# Mutating a minibinder against a NifU domain protein

The target is the NIF system FeS cluster assembly NifU C-terminal domain-containing protein from Actinomycetes.

Target sequence: MSSIREDVENALDGLRQGFQADGADLTVEEATESQVTLRLVGSDETCWECIVAPAQLRDVVGSVLHDSIGSQPSVEVIDPRSDQ

Starting binder: SEEEEIVEEIAETLGLGLTFKLLVEIFVKKNGVEKARKFFELAKAKKKETGGNKPEFLKAVQEILAELQ

Modelled complex:
């Protein structure tokens, strides 16, 4: 029996590979049946323009998770670009 | 499927990374293949216009998607 965090990590595996190709990563901050919080991480080496804008990123990630897991948790993405 | 095929063609032709490809996929599912072809023509023209300026091109892709709904 997999945990909800494990289910989320498995669902995001392909997306994380894409981020890693752009010099970024997507990490799981919180994963429960009601809430998933992810963090987009990067550096000066990251191709930030290769990654969709924050609003669209939330849509993309949300779509991937909702297609892959049976529950419909609230999804948030902590994006360093949207801090400003 | 036709939607799957057009998404793959768009991503390959425009040289889109994964997050942009997935954004296009969501757009096609919501809006249909006809609008996807319209997006594709506009994006191809924009790629030529931006002359290999990747940041400018990718910004334009997002603007076109938003405008076509």
């Amino acid at each position: 029996m997999s945990s909800i965090r494990e289910d989320v990590e498995n669902a995001l595996d392909g997306l994380r590979q894409g981020f890693q190709a752009d010099g970024a990563d997507l990490t799981v901050e919180e994963a429960t049946e009601s809430q998933v919080t992810l963090r987009l991480v990067g550096s000066d080496e990251t191709c930030w323009e290769c990654i969709v804008a924050p609003a669209q990123l939330r849509d993309v990630v949300g779509s991937v998770l909702h297609d892959s897991i049976g529950s419909q948790p609230s999804v948030e993405v902590i994006d360093p670009r949207s801090d400003q | 499927s036709e939607e799957e095929e057009i998404v793959e063609e768009i991503a390959e032709t425009l040289g889109l990374g994964l997050t942009f490809k997935l954004l296009v996929e969501i757009f096609v599912k919501k809006n249909g293949v006809e609008k996807a072809r319209k997006f594709f023509e506009l994006a191809k023209a924009k790629k030529k216009e931006t002359g290999g300026n990747k940041p400018e091109f990718l910004k334009a892709v997002q603007e076109i998607l938003a405008e076509l709904q």

None of these binders has been made or tested; all structures and binding effects are predictions.

## Helices 2 and 4 around the target's Cys47–Ala53 loop

What does T19Y/L58H do to the starting binder?

Prediction: It is expected to reduce affinity greatly. Binder Thr19, on helix 2, lies against target Phe19 and Val52 and hydrogen-bonds to the backbone of Cys50 and Val52. Binder Leu58, on helix 4, only grazes that loop. The mutant cannot be placed reliably, so the cause is unclear.

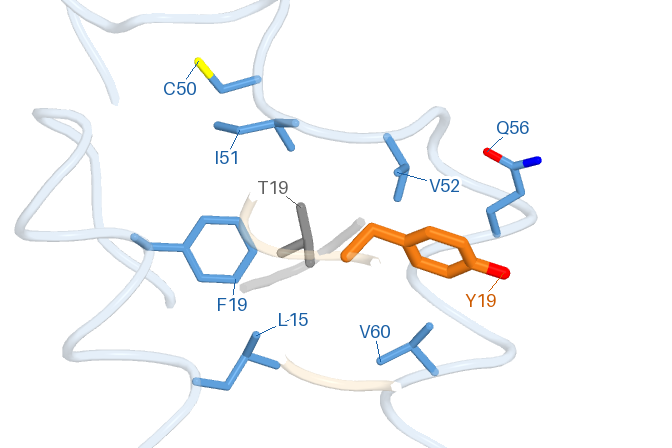
T19Y near target Phe19, Cys50 and Val52, with the old side chain gray, the new one orange and target residues blue. Throughout, dashed lines are the polar contacts of just the one model drawn; only those that persist from model to model count as bonds in the text.

How does T19Q/F20Y compare with the start?

Prediction: It is a far better predicted binder and becomes the running best. Binder Gln19 keeps the hydrogen bond to target Val52. Where Phe20 simply rests on the loop, Tyr20 also hydrogen-bonds to the backbone of target Cys50 and Val52, and binder Lys54 gains a salt bridge to target Asp22. The added hydroxyl plausibly suits exposed backbone, though neither mutation is tried alone.

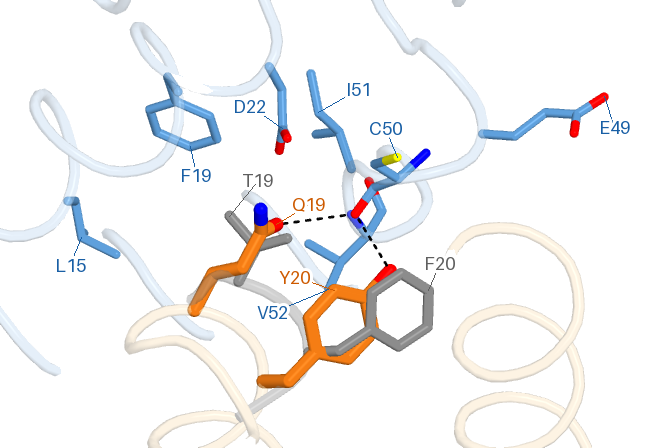
T19Q/F20Y with target Phe19, Asp22, Cys50 and Val52.

What happens with P55H on helix 4?

Prediction: It comes out behind the running best in the prediction. Binder Pro55 skims target Cys47, Glu49 and Cys50, whereas histidine settles against Glu49. That closer contact does not explain the loss.

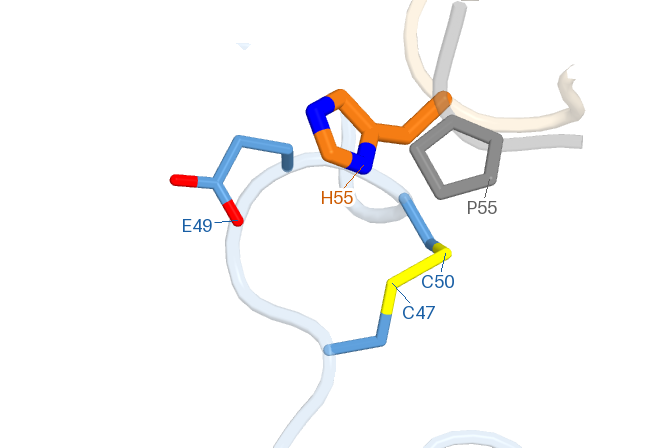
P55H beside target Cys47, Glu49 and Cys50.

## Helix 2 across the target's helices and loop

How does L22H/L23F fare?

Prediction: The result is a large predicted loss. Binder Leu22 contacts target Leu15 and Val60, while binder Leu23 meets Gln56 and Val60. No dependable complex emerges for the mutant. A polar ring and a bulky ring may together fit this mostly hydrophobic surface poorly.

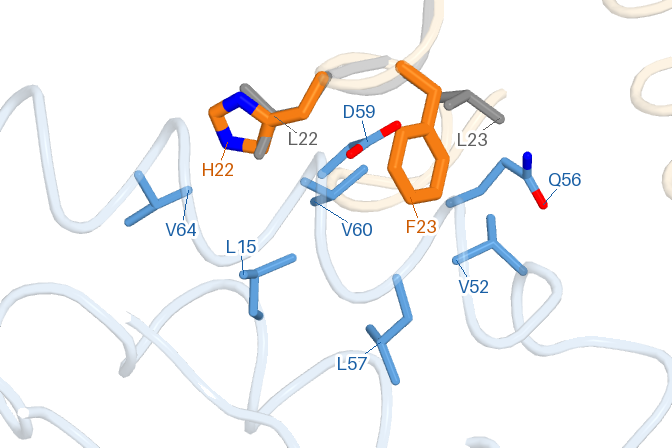
L22H/L23F overlaid on the earlier design's pose, with target Leu15, Gln56 and Val60.

What about L22Y alone?

Prediction: Expected affinity is essentially unchanged, and the running best keeps Leu22. Tyrosine leaves target Leu15, retains Val60, reaches Ser63 and Val64, and hydrogen-bonds to Asp67. Binder Glu25 also ends up near the like-charged Asp67, which may offset the new contacts.

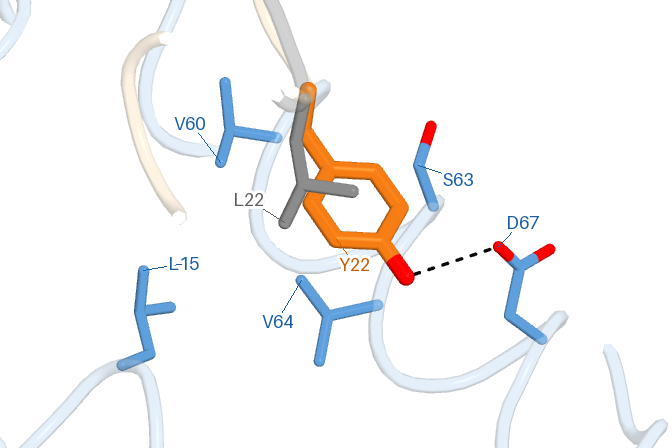
L22Y with target Leu15, Val60, Ser63, Val64 and Asp67.

What does Q19F/Y20H do at the loop?

Prediction: This is a much poorer predicted binder, with no trustworthy placement. Phenylalanine's side chain cannot hydrogen-bond to target Val52 as glutamine's can, and histidine may be too short to reproduce tyrosine's bonds to Cys50 and Val52.

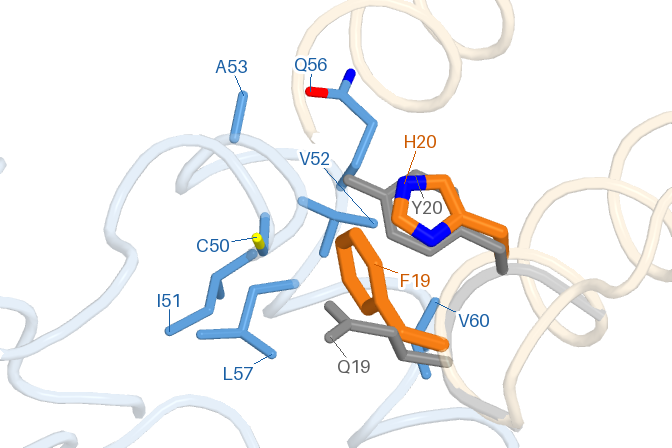
Q19F/Y20H overlaid on the earlier design's pose, with target Cys50, Ile51 and Val52.

And the single mutation Q19I?

Prediction: It is expected to reduce affinity sharply. Isoleucine sits against target Gly18, Phe19 and Val52 but gives up the hydrogen bond to Val52's backbone. Extra hydrophobic contact apparently cannot replace that polar link.

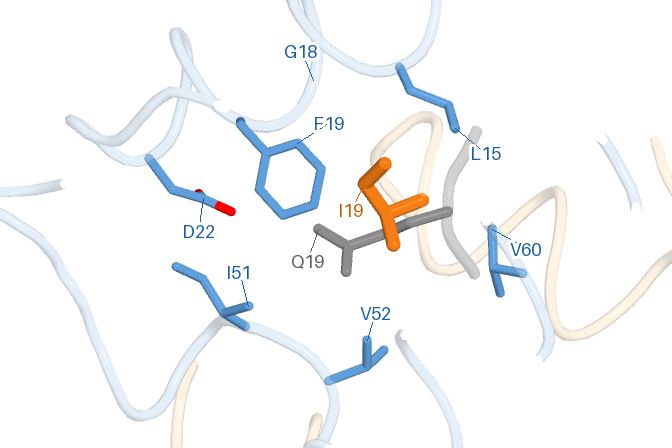
Q19I among target Gly18, Phe19 and Val52.

Where does L18Q/P55N land?

Prediction: It falls far behind in the prediction. Binder Leu18 covers target Gly14 and Leu15, while Pro55 only brushes the loop. Glutamine may suit the nonpolar patch less well, but the mutant's binding arrangement is too uncertain to tell.

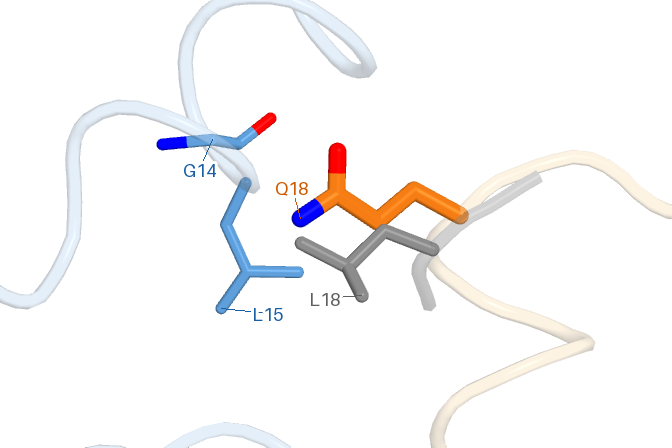
L18Q beside target Gly14 and Leu15.

What is the effect of L18H/L22W?

Prediction: It brings a large predicted loss. Binder His18 keeps leucine's contacts and adds a hydrogen bond to target Leu15's backbone. Trp22 leaves Leu15 and spreads over target Val60, Ser63, Val64 and Asp67, much as the tolerated Tyr22 does. The contacts offer no clear explanation.

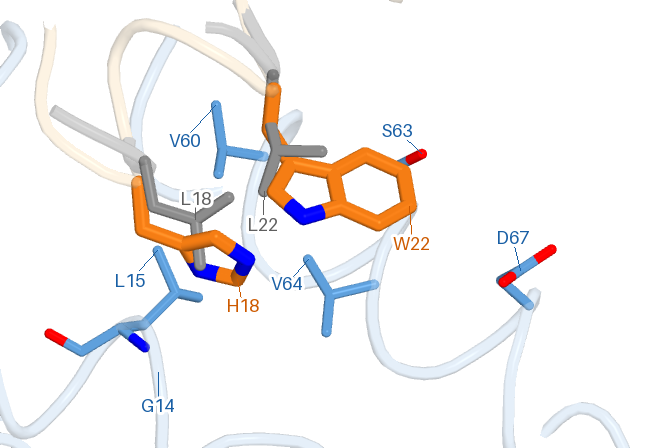
L18H/L22W with target Gly14, Leu15, Val60 and Asp67.

How does L18V/K54R compare?

Prediction: It is a poorer predicted binder. Binder Val18 still meets target Gly14 and Leu15, and Arg54 preserves the Asp22 salt bridge and Cys50 contact. With the same partners, the cause is unclear, though valine's shorter reach could matter.

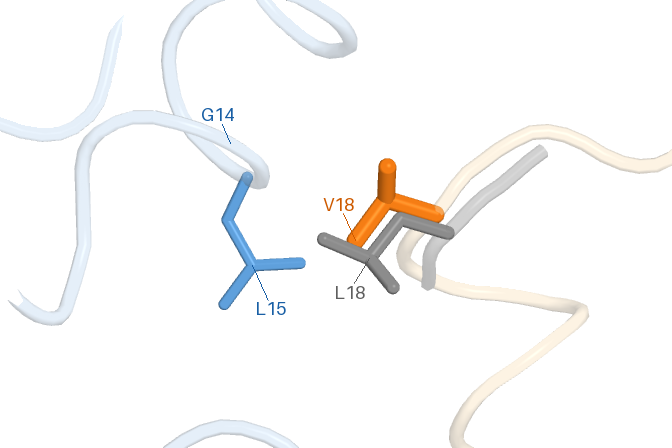
L18V beside target Gly14 and Leu15.

## Position 62 on helix 4

What does Q62V do?

Prediction: It is expected to reduce affinity substantially. Binder Gln62 touches target Val52 and hydrogen-bonds to Ala53's backbone. Valine contacts target Gln56 instead, and binder Leu58 loses its contact with Cys50. The likely problem is that a short, nonpolar side chain cannot bond to the loop.

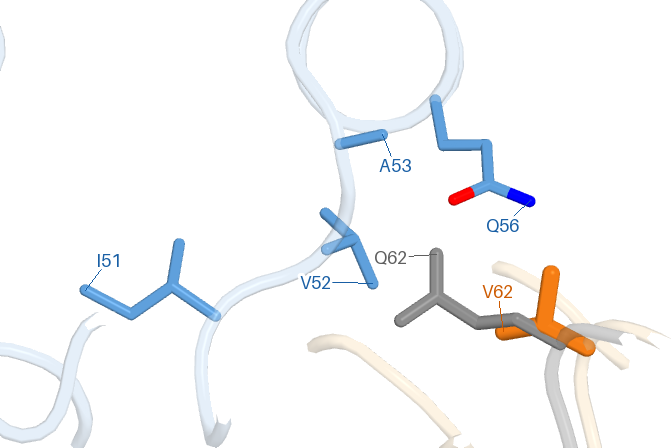
Q62V with target Val52, Ala53 and Gln56.

What does Q62K do?

Prediction: It is expected to enhance affinity greatly and joins T19Q/F20Y in the running best. Lysine keeps the contact with target Val52, trades the Ala53 bond for hydrogen bonds to the backbone of Glu49 and Ile51, and forms a salt bridge with Glu49. Binder Leu23 and Lys59 gain contacts with Val52 and Glu49, respectively. A long side chain with a positive tip seems well matched to backbone carbonyls beside an acidic residue.

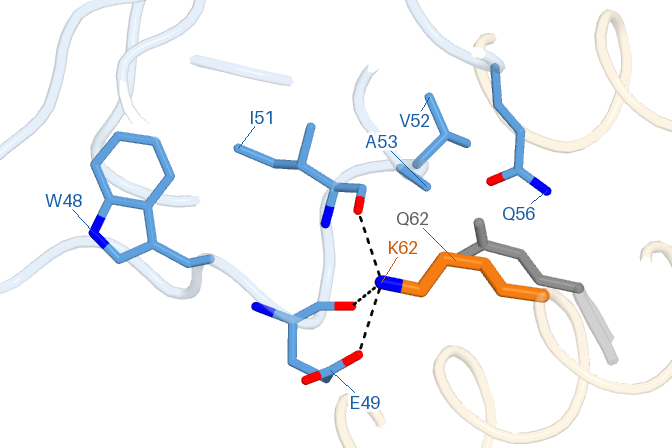
Q62K with target Glu49, Ile51, Val52 and Ala53.

## The loop and its flanking surfaces

How does Y20N affect the new running best?

Prediction: The predicted loss is large, and no reliable bound structure results. Asparagine can form hydrogen bonds, but it probably lacks the reach and ring surface that binder Tyr20 offers target Cys50 and Val52.

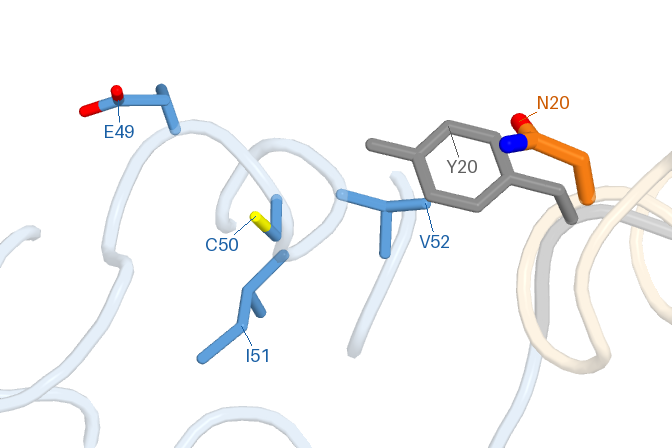
Y20N beside target Glu49 through Val52.

What about Y20V/P55F?

Prediction: It comes out far behind in the prediction, with its placement unresolved. Valine lacks tyrosine's ring and hydroxyl, while phenylalanine adds bulk where binder Pro55 now meets target Cys47. Either mutation could contribute.

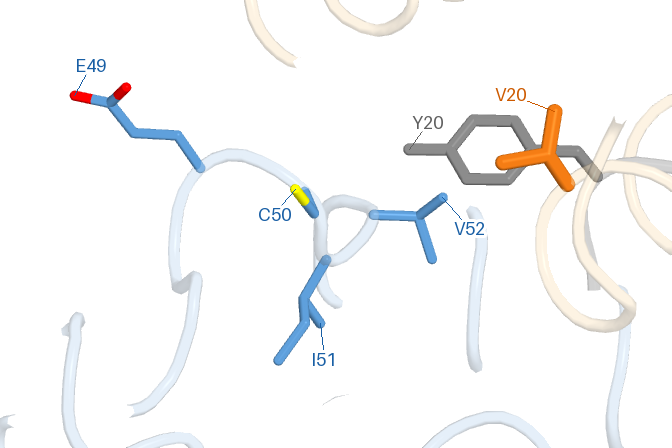
Y20V beside target Glu49 through Val52.

What follows from L23S/I26Y?

Prediction: The mutant is a far poorer predicted binder. Binder Leu23 nestles against target Val52, Gln56 and Val60, which serine hardly reaches. Binder Ile26 contacts target Asp59, Val60 and Ser63, but tyrosine retains only Asp59. Lost hydrophobic packing is a likely cause, and binder Lys62 also comes near the positively charged target Arg81.

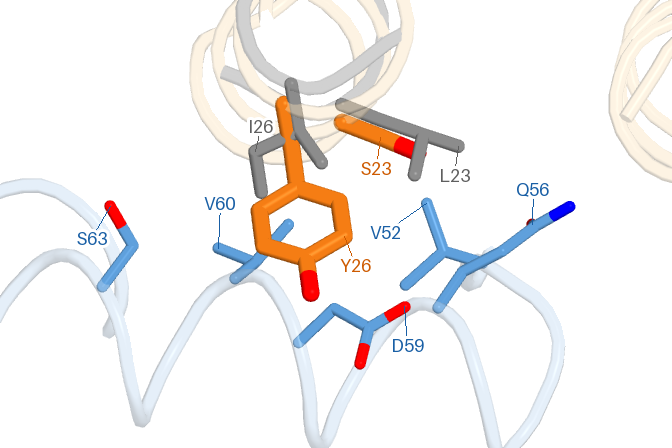
L23S/I26Y with target Val52, Gln56, Asp59, Val60 and Ser63.

How does L18Q/Q19W fare?

Prediction: Expected affinity drops steeply, and the model finds no convincing complex. The mutant puts a polar group where binder Leu18 covers target Leu15, and a large ring where Gln19 bonds to target Val52. Both sites may suffer.

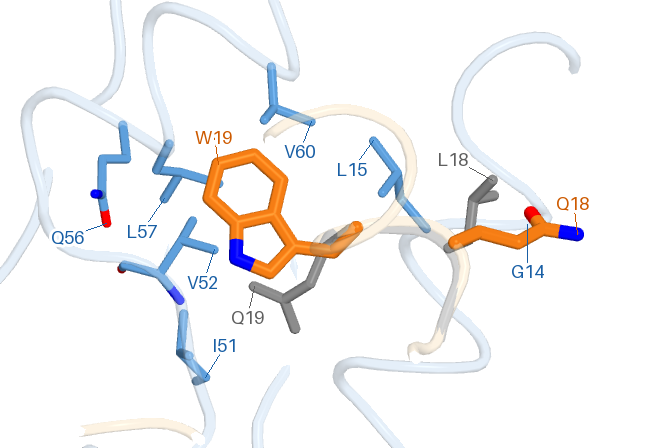
L18Q/Q19W overlaid on the earlier design's pose, with target Gly14, Leu15 and Val52.

What happens with L18S/P55S?

Prediction: It gives a large predicted loss. Binder Ser18 hydrogen-bonds to target Gly14's backbone but loses leucine's packing, and Ser55 only grazes Cys47. Target Glu49 also loses its contact with binder Lys59 and its salt bridge with Lys62, suggesting a looser fit beyond the mutated sites.

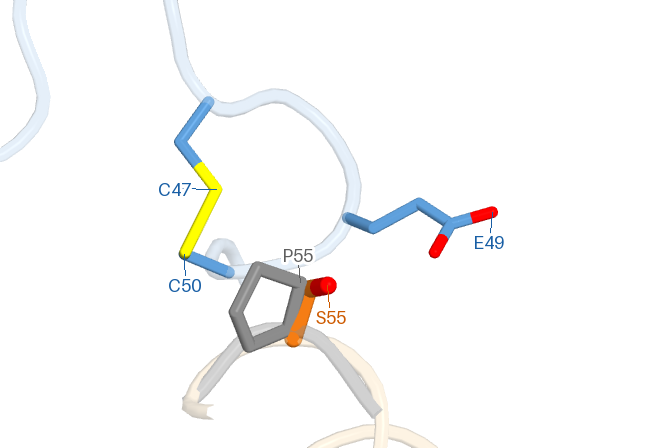
P55S beside target Cys47, Glu49 and Cys50.

## The whole interface

The overall best design carries T19Q/F20Y/Q62K. It is a far better predicted binder than the start, with a confidently modelled interface.

Final binder: SEEEEIVEEIAETLGLGLQYKLLVEIFVKKNGVEKARKFFELAKAKKKETGGNKPEFLKAVKEILAELQ

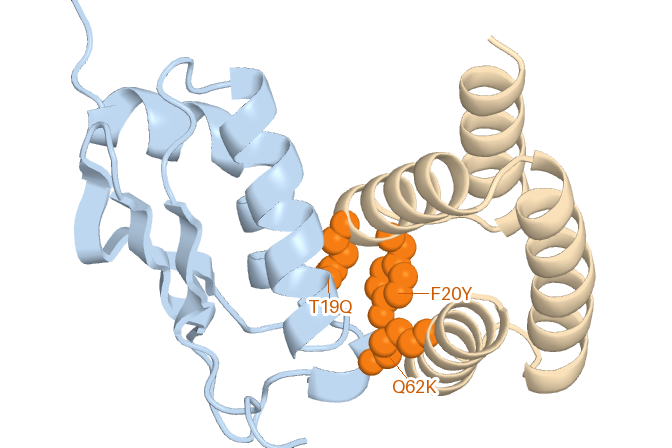
The final complex, with the target pale blue, the binder pale orange and the T19Q/F20Y/Q62K side chains as orange spheres.

The predictions favor a binder that hydrogen-bonds to the backbone of the target's Glu49–Val52 stretch while packing around Val52. Binder Gln19, Tyr20 and Lys62 each do both, and Lys62 also pairs with Glu49's charge. These positions appear to need reach combined with a polar tip: Q19I, Y20N and Q62V each bring a large predicted loss alone.

Along helix 2, the predictions favor aliphatic side chains: binder Leu18 over target Gly14 and Leu15, and Leu22, Leu23 and Ile26 around target Val60. Position 22 also accepts tyrosine. Smaller, polar or other aromatic replacements here are best avoided, although that evidence comes from paired mutations.

On helix 4, the favored design keeps Lys54 opposite target Asp22, with Pro55, Leu58 and Lys59 lining the loop. Added contacts alone are a poor guide, since P55H gains one and still lowers predicted affinity.